# Substitutions in a nanobody against a VapC toxin

The target is a type II toxin-antitoxin system VapC family toxin from unclassified Spirochaetota.

Target sequence: MKALDTNIIIRFLVNDDRKQGEAVKTLFIKAERRGESFFISNTVLLETIYVLDSVYEYDRQEILNALELMSMMKILVFENPVVVHDLIRSGRKSTVELEDLLVGLIAREHGCETTITFDKKAAASKLFEMLR

Starting nanobody binder, numbered sequentially: EVQLVESGGGLVQAGGSLRLSCAASGFTDGQSVRYWYRQAPGKEREWVAAIPSDGSTSYADSVKGRFTISRDNSKNTVYLQMNSLKPEDTAVYYCNVLYLDEGFHLYTYWGQGTQVTVSS

Here is the predicted structure of the unmutated complex.
């Protein structure tokens, strides 16, 4: 099993480069035919959210829709599928930044009670607590 | 190319019901998620409900228990049954699709919206 770097995911989702976009689609078609899959790490997932927001100016709903579709693709294997599912559900109900939700959800999946932060906006979620 | 056409909006009294429809054309076989969103004047667009191609459903907390999303694949149409309507449900309702064809071409389309007005 091979892993995907962030730029592969971005070319797939945004399709802003015709040649690279076609190469990624060909890669995915071959993997589907062979019953193979690609690994997506939490680091790549976080970077993907950041790039979509900051570079491509996707709104929250567009990012969540993209993540939801990716979670249905059998050729993609996420490091923590439960975390991805929880991110989508929490992201639709909350105004906390998606990157912050992901950070807190990963920590909770590893058995942390909370994630300590100085960020007042993140601490609106019970995943976090303020350090005073 | 995908076209989405909403219908079924209108004026209704609080406590009443409406059924919205979103007819789609131009789909091929693939993976999709069909969505309803709404936008009230002066507010940001809000997610309301989703129905992926596997038929599972999800809802915003504000509409859970009152709204039901469903699909009729033979008509390529998604519905939003809205019961126990409240003035706070007043908005333009949009259908949206994120669609992945068998060639991994990713498409996103929005309908033009249909107005729902709930009077007190």
């Amino acid at each position: 099993m091979k892993a995907l770097d962030t730029n592969i995911i971005i070319r797939f989702l945004v399709n802003d480069d015709r040649k690279q976009g076609e190469a990624v689609k060909t890669l995915f078609i071959k993997a589907e035919r062979r019953g193979e899959s690609f690994f997506i790490s939490n680091t790549v997932l976080l970077e993907t959210i950041y790039v979509l927001d900051s570079v491509y100016e996707y709104d929250r709903q567009e990012i969540l829709n993209a993540l939801e579709l990716m979670s249905m693709m059998k050729i993609l294997v996420f490091e923590n599928p439960v975390v991805v599912h929880d991110l989508i559900r929490s992201g639709r109900k909350s105004t906390v930044e998606l990157e912050d939700l992901l950070v807190g959800l990963i920590a909770r999946e590893h058995g942390c009670e909370t994630t300590i932060t100085f960020d007042k906006k993140a601490a609106a979620s019970k995943l976090f607590e303020m350090l005073r | 190319e995908v076209q989405l056409v909403e219908s079924g909006g209108g004026l209704v009294q609080a406590g009443g019901s409406l059924r919205l429809s979103c007819a789609a054309s131009g789909f091929t076989d693939g993976q999709s998620v069909r969505y309803w969103y709404r936008q009230a004047p002066g507010k940001e667009r809000e997610w309301v409900a989703a129905i992926p191609s596997d038929g599972s459903t999800s809802y915003a907390d504000s509409v859970k228990g009152r709204f039901t999303i469903s699909r009729d694949n033979s008509k390529n149409t998604v519905y939003l049954q809205m019961n126990s309507l409240k003035p706070e449900d007043t908005a333009v309702y949009y259908c949206n699709v994120l669609y992945l064809d068998e060639g991994f071409h990713l498409y996103t389309y929005w309908g033009q919206g249909t107005q729902v007005t709930v009077s007190s």

Every structure and outcome here is a computed prediction, not an experimental result.

## Trial 1

The binder receives Leu100→Tyr and Phe104→Leu in CDR3. Leu100 touches target Phe12, Leu69 and Met73; Phe104 lies against target Lys25, Phe28, Ile29, Glu32, Met73 and Ile75. Engineered into the starting design, the pair greatly loosens predicted binding. No reliable pose emerges, so contacts cannot explain the loss.

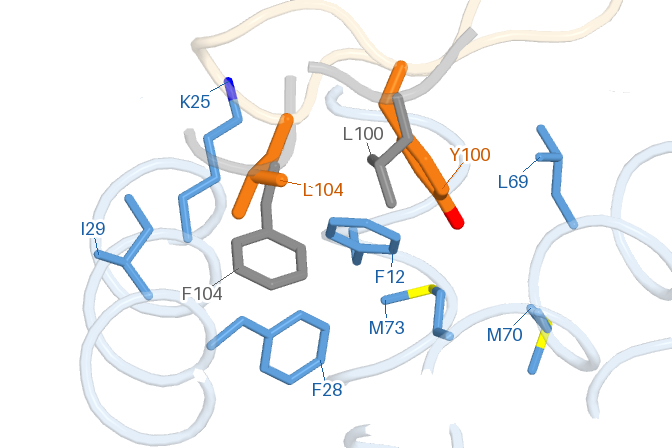
Leu100→Tyr and Phe104→Leu, with old side chains gray, new ones orange, and target residues including Phe12 and Phe28 blue. Each close-up shows one of several predicted models, with close polar atoms joined by dashes; the text follows the consensus of the predictions, so the two can differ.

## Trial 2

Gln31→Val and Val33→His in CDR1 accompany Phe104→Asp. Gln31 hydrogen-bonds to target Met72's backbone, and Val33 touches target Glu68 and Met72. If these were made, binding would probably be severely compromised. The binder's placement becomes uncertain; a charge facing Phe104's largely hydrophobic patch may contribute.

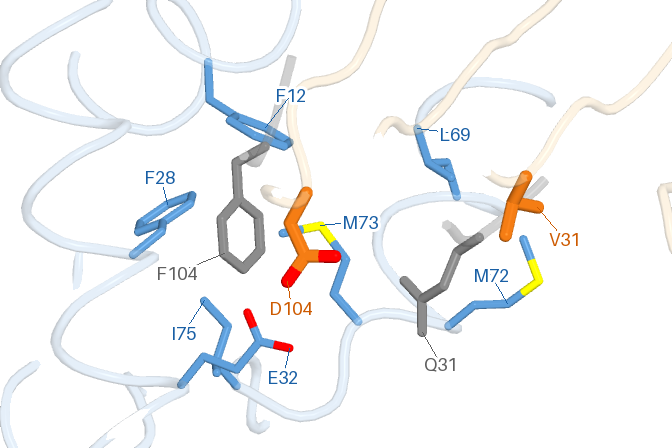
Phe104→Asp and Gln31→Val with target Phe28, Met72 and Met73.

## Trial 3

Gln31→Leu replaces that backbone-bonding glutamine, while Leu98→Thr shortens a CDR3 residue touching target Asn65 and Leu69. The substitutions enhance predicted affinity, giving a new running best. Leu31 nestles against target Leu69, Met72 and Met73, while Thr98 keeps only Leu69. Broader hydrophobic contact may outweigh the lost hydrogen bond.

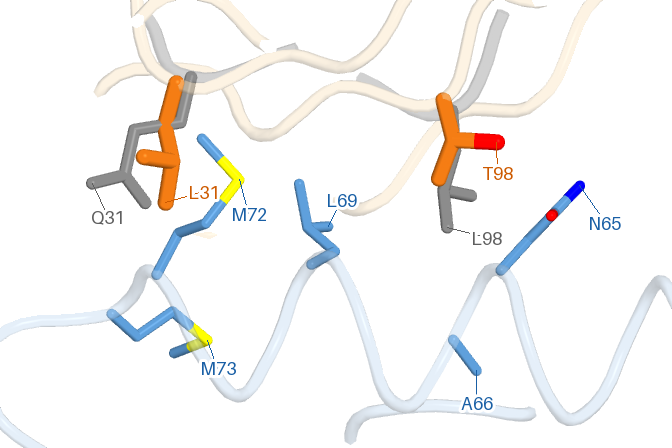
Gln31→Leu and Leu98→Thr with target Leu69, Met72 and Met73.

## Trial 4

Leu100→Tyr and His105→Tyr alter CDR3, where Leu100 touches target Phe12 and Met73, and His105 meets target Lys25. The predicted verdict: a setback. Tyr100 hydrogen-bonds to target Glu32, and Tyr105 to target Glu22 and the Gly21 backbone. These added bonds do not explain the decline.

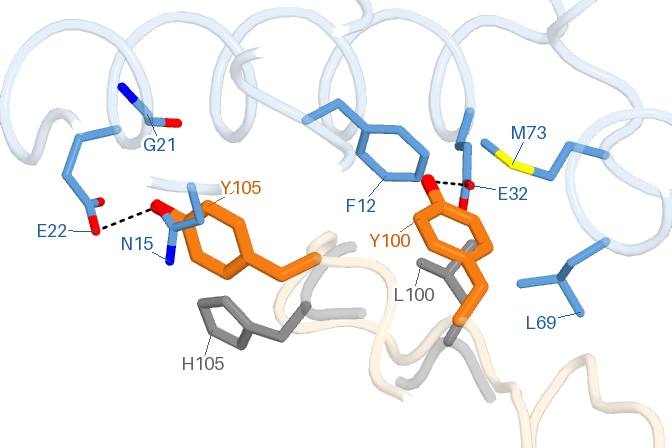
Leu100→Tyr and His105→Tyr with target Gly21, Glu22 and Glu32.

## Trial 5

Tyr35→Ala removes a CDR1 side chain hydrogen-bonded to target Asn65, Glu68 and Arg92; Glu102→Gly removes one in CDR3 grazing target Ile29 and Glu32. If both are introduced, binding is expected to stay about the same, so neither is kept. Ala35 makes no lasting contact, but new packing by binder Val33, Pro52 and Asp54 may compensate.

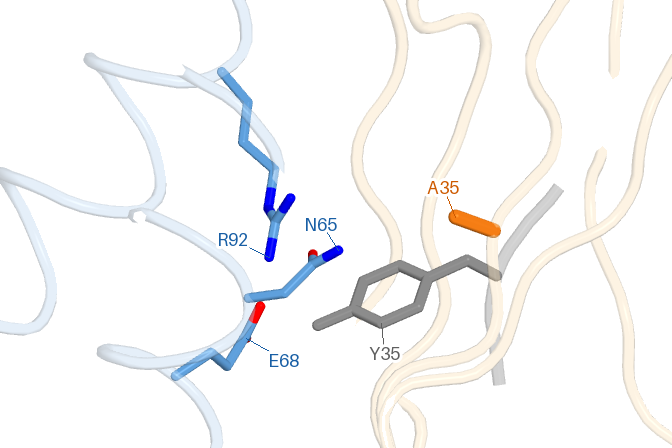
Tyr35→Ala with target Asn65, Glu68 and Arg92.

## Trial 6

Phe104→Tyr adds a hydroxyl to the ring beside target Phe28, and Leu106→Asn replaces a CDR3 contact with target Leu69. Engineered into the running best, the pair preserves predicted binding and is not retained. Tyr104 keeps the ring's contacts and hydrogen-bonds to target Glu32, while Asn106 bonds to target Phe12's backbone. Either aromatic ring seems to suit position 104.

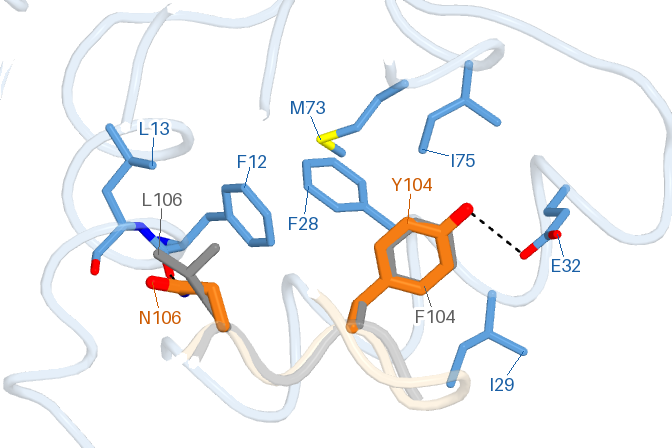
Phe104→Tyr and Leu106→Asn with target Phe12, Phe28 and Glu32.

## Trial 7

Thr98→Val and Leu106→Tyr change two residues resting on target Leu69. With these made, binding would probably be improved, and both enter the running best. Val98 adds target Asn65, and Tyr106 spans target Phe12, Leu13, Ala66 and Leu69. Binder Tyr37 and Asn96 also gain hydrogen bonds. Fuller coverage plausibly helps, though neither substitution is tested alone.

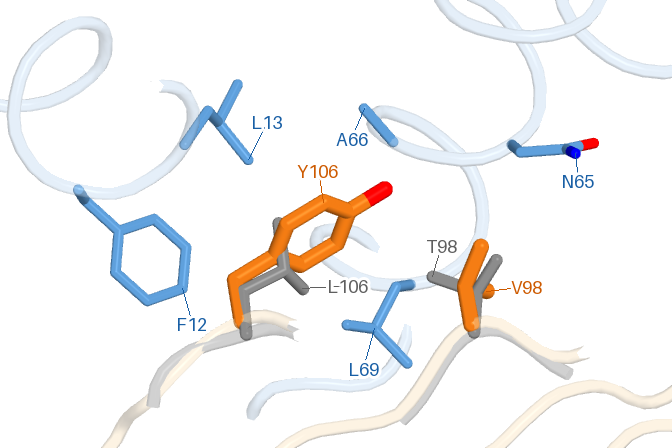
Thr98→Val and Leu106→Tyr with target Phe12, Leu13, Asn65 and Leu69.

## Trial 8

Asn96→His replaces a CDR3 hydrogen-bond partner of target Asn65, and Tyr106→Leu removes the ring reaching target Phe12 and Ala66. The substitutions are neutral for predicted affinity and are set aside. His96 only grazes target Asn65, while Leu106 retains target Leu13 and Leu69. Apparently neither the bond nor the ring is essential.

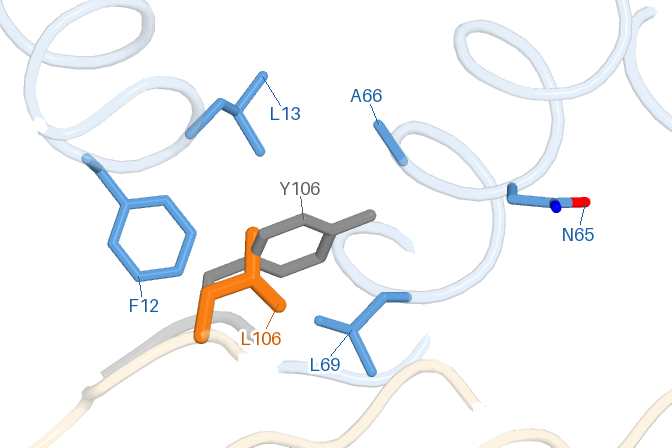
Tyr106→Leu with target Phe12, Leu13, Ala66 and Leu69.

## Trial 9

Val33→Ile and Val98→Thr accompany Pro52→Lys in CDR2. Val33 touches target Glu68 and Met72, Val98 target Asn65 and Leu69, and Pro52 target Met72. The predicted verdict: an improvement, with all three carried forward. Ile33 additionally reaches target Leu69, Lys52 forms a salt bridge with target Glu68, and Thr98 keeps valine's contacts. Charge pairing and extra hydrophobic bulk may both help.

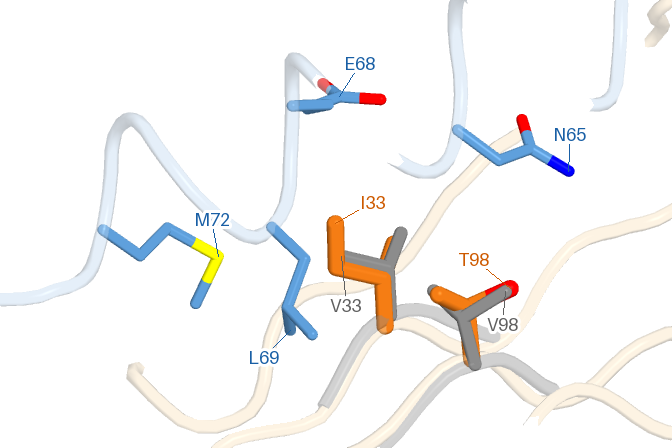
Val33→Ile and Val98→Thr with target Asn65, Glu68, Leu69 and Met72.

## Trial 10

Tyr99→Met and His105→Trp alter CDR3, where Tyr99 skims target Leu69 and His105 rests on target Lys25. If both are introduced, predicted binding will stay about the same, so the running best stands. Met99 remains peripheral and Trp105 adds target Asn15, suggesting some tolerance at these positions.

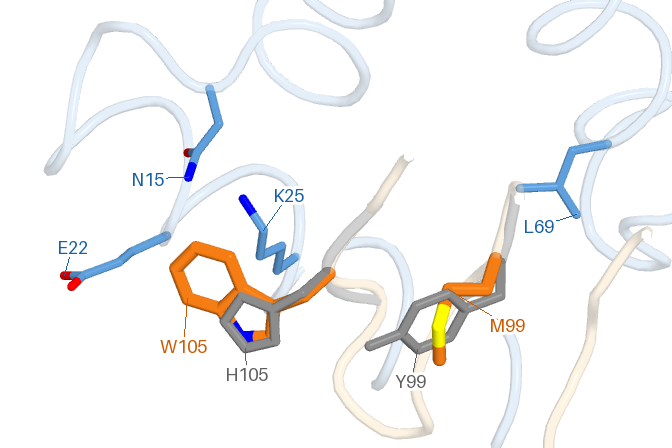
Tyr99→Met and His105→Trp with target Asn15, Lys25 and Leu69.

## Trial 11

Phe104→Ala and Tyr106→Glu remove the rings covering the target's Phe28 and Leu13 patches, respectively. Engineered into the running best, they loosen predicted binding. Glu106 keeps tyrosine's partners, but Ala104 reaches only target Lys25 and Phe28. Lost packing, a charge beside hydrophobic residues, or both could be responsible.

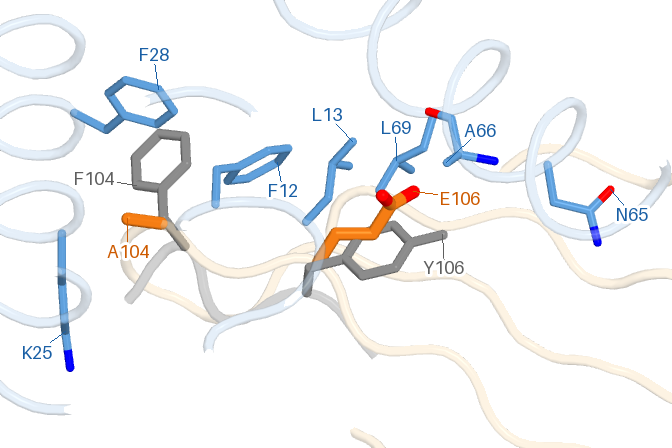
Phe104→Ala and Tyr106→Glu with target Phe12, Leu13 and Phe28.

## Trial 12

Leu31→Val, Thr98→Lys and Phe104→Ala come together. Leu31 and Thr98 share target Leu69, while Leu31 and Phe104 share target Met73. If these were made, binding would probably be badly compromised. No dependable pose results; shrinking two hydrophobic residues while adding a long, charged one may spoil the fit.

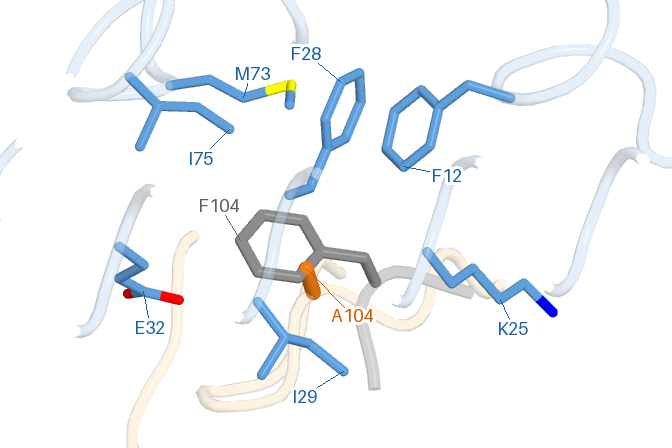
Phe104→Ala with target Phe28, Ile29, Met73 and Ile75.

## Trial 13

Ser32→Arg enlarges a CDR1 residue brushing target Leu69 and Met72, and Phe104→Asn replaces the ring against target Phe28. The substitutions sharply reduce predicted affinity. The binder shifts, with Arg32 finding no stable partner and Asn104 hydrogen-bonding to target Asp5. A small polar residue probably cannot anchor the loop as phenylalanine does.

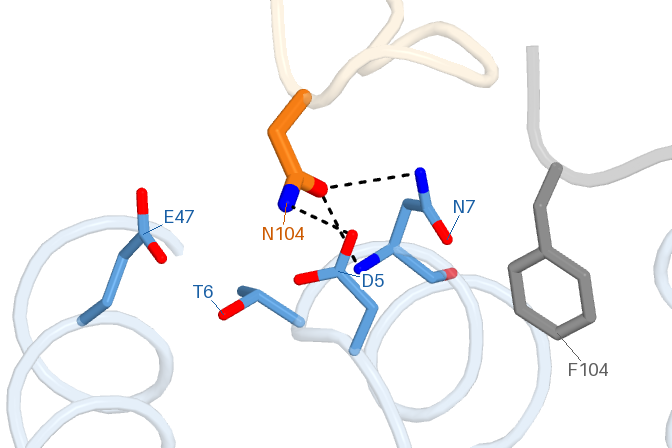
Phe104→Asn near target Asp5, with the old binder superimposed on the new pose.

## Trial 14

Lys52→Leu replaces the salt-bridge partner of target Glu68, and Phe104→Pro the ring reaching target Met73 and Ile75. The predicted verdict: a setback. Leu52 touches only target Met72, and Pro104 only target Phe28 and Ile29. Both the missing charge pair and the smaller footprint may matter.

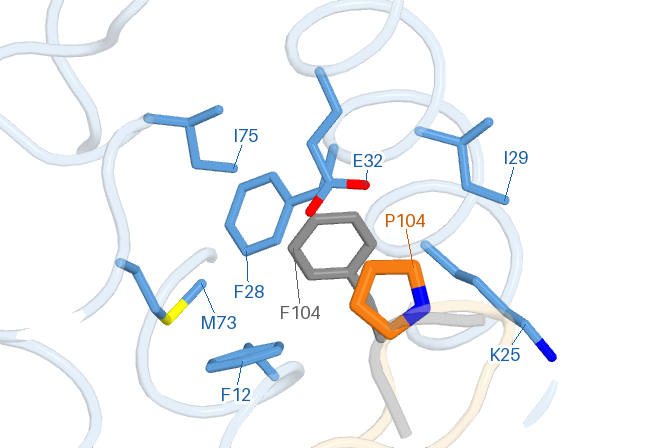
Phe104→Pro with target Phe28, Ile29, Met73 and Ile75.

## Trial 15

Leu31→Trp and Tyr35→Glu accompany Gly103→Ser in CDR3. Leu31 touches target Leu69, Met72 and Met73; Tyr35 bonds to target Asn65, Glu68 and Arg92; Gly103 grazes target Lys25 and Ile29. If all are introduced, binding is expected to weaken greatly. Trp31 keeps only target Met72, Glu35 only target Asn65, and Ser103 stays marginal. Tryptophan may be too bulky, and glutamate may repel target Glu68.

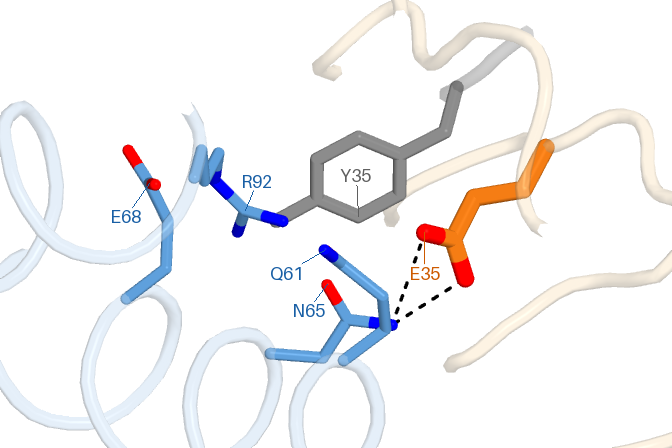
Tyr35→Glu with target Asn65, Glu68 and Arg92.

## Trial 16

Tyr35→Lys and Tyr106→Asn replace the rings facing target Glu68 and Leu13, respectively. Engineered into the running best, they greatly loosen predicted binding. Lys35 merely touches target Asn65, Asn106 loses target Leu13 and Ala66, and binder Leu31 and Ile33 leave target Leu69. Since Ala35 and Asn106 each appear in neutral variants, charge at position 35 is a plausible cause.

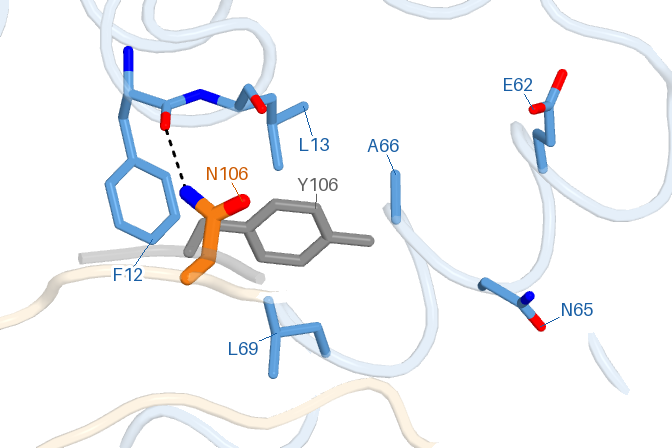
Tyr106→Asn with target Phe12, Leu13, Ala66 and Leu69.

## Trial 17

Ile33→Tyr enlarges a residue touching target Glu68, Leu69 and Met72, while Phe104→Leu replaces the ring spanning target Phe28, Met73 and Ile75. If both were made, binding would probably be compromised. Tyr33 keeps the same partners, but binder Lys52 loses its salt bridge and Leu104 misses target Met73 and Ile75. Crowding at 33 and shorter reach at 104 may each contribute.

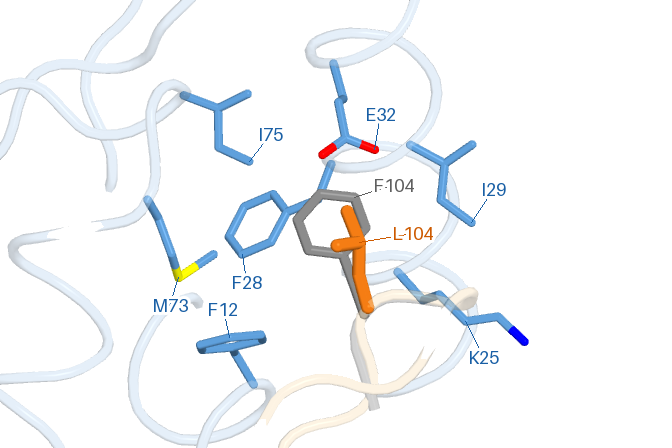
Phe104→Leu with target Phe28, Met73 and Ile75.

## The final design

The overall best comes from trial 9. It carries Gln31→Leu, Val33→Ile, Pro52→Lys, Leu98→Thr and Leu106→Tyr, and is predicted to bind far better than the start, with a confidently modelled interface.

Final sequence: EVQLVESGGGLVQAGGSLRLSCAASGFTDGLSIRYWYRQAPGKEREWVAAIKSDGSTSYADSVKGRFTISRDNSKNTVYLQMNSLKPEDTAVYYCNVTYLDEGFHYYTYWGQGTQVTVSS

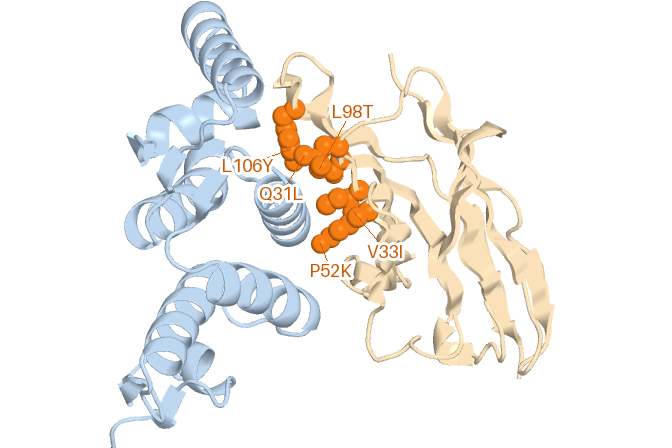
The final complex, with the target pale blue, the binder pale orange and substituted side chains as orange spheres.

## What this target wants

The predictions favor an aromatic ring at binder position 104, covering target Phe28, Ile29, Met73 and Ile75. They also favor medium-sized hydrophobic residues at 31 and 33, against target Leu69 and Met72, and lysine at 52, opposite target Glu68. Compact threonine or valine suits 98, leucine suits 100, and tyrosine or leucine suits 106.

On the polar side, the modelled binder uses Tyr35 and Tyr37 to hydrogen-bond with target Asn65 and Arg92. Its framework Arg45 and Asp61 form salt bridges with target Asp59 and Lys93, respectively, though neither is varied.

The predictions argue against non-aromatic residues at 104, either charge at 35 and, more tentatively, tyrosine at 100 or bulky rings at 31 and 33. Because every trial combines substitutions, each single-position preference remains an inference.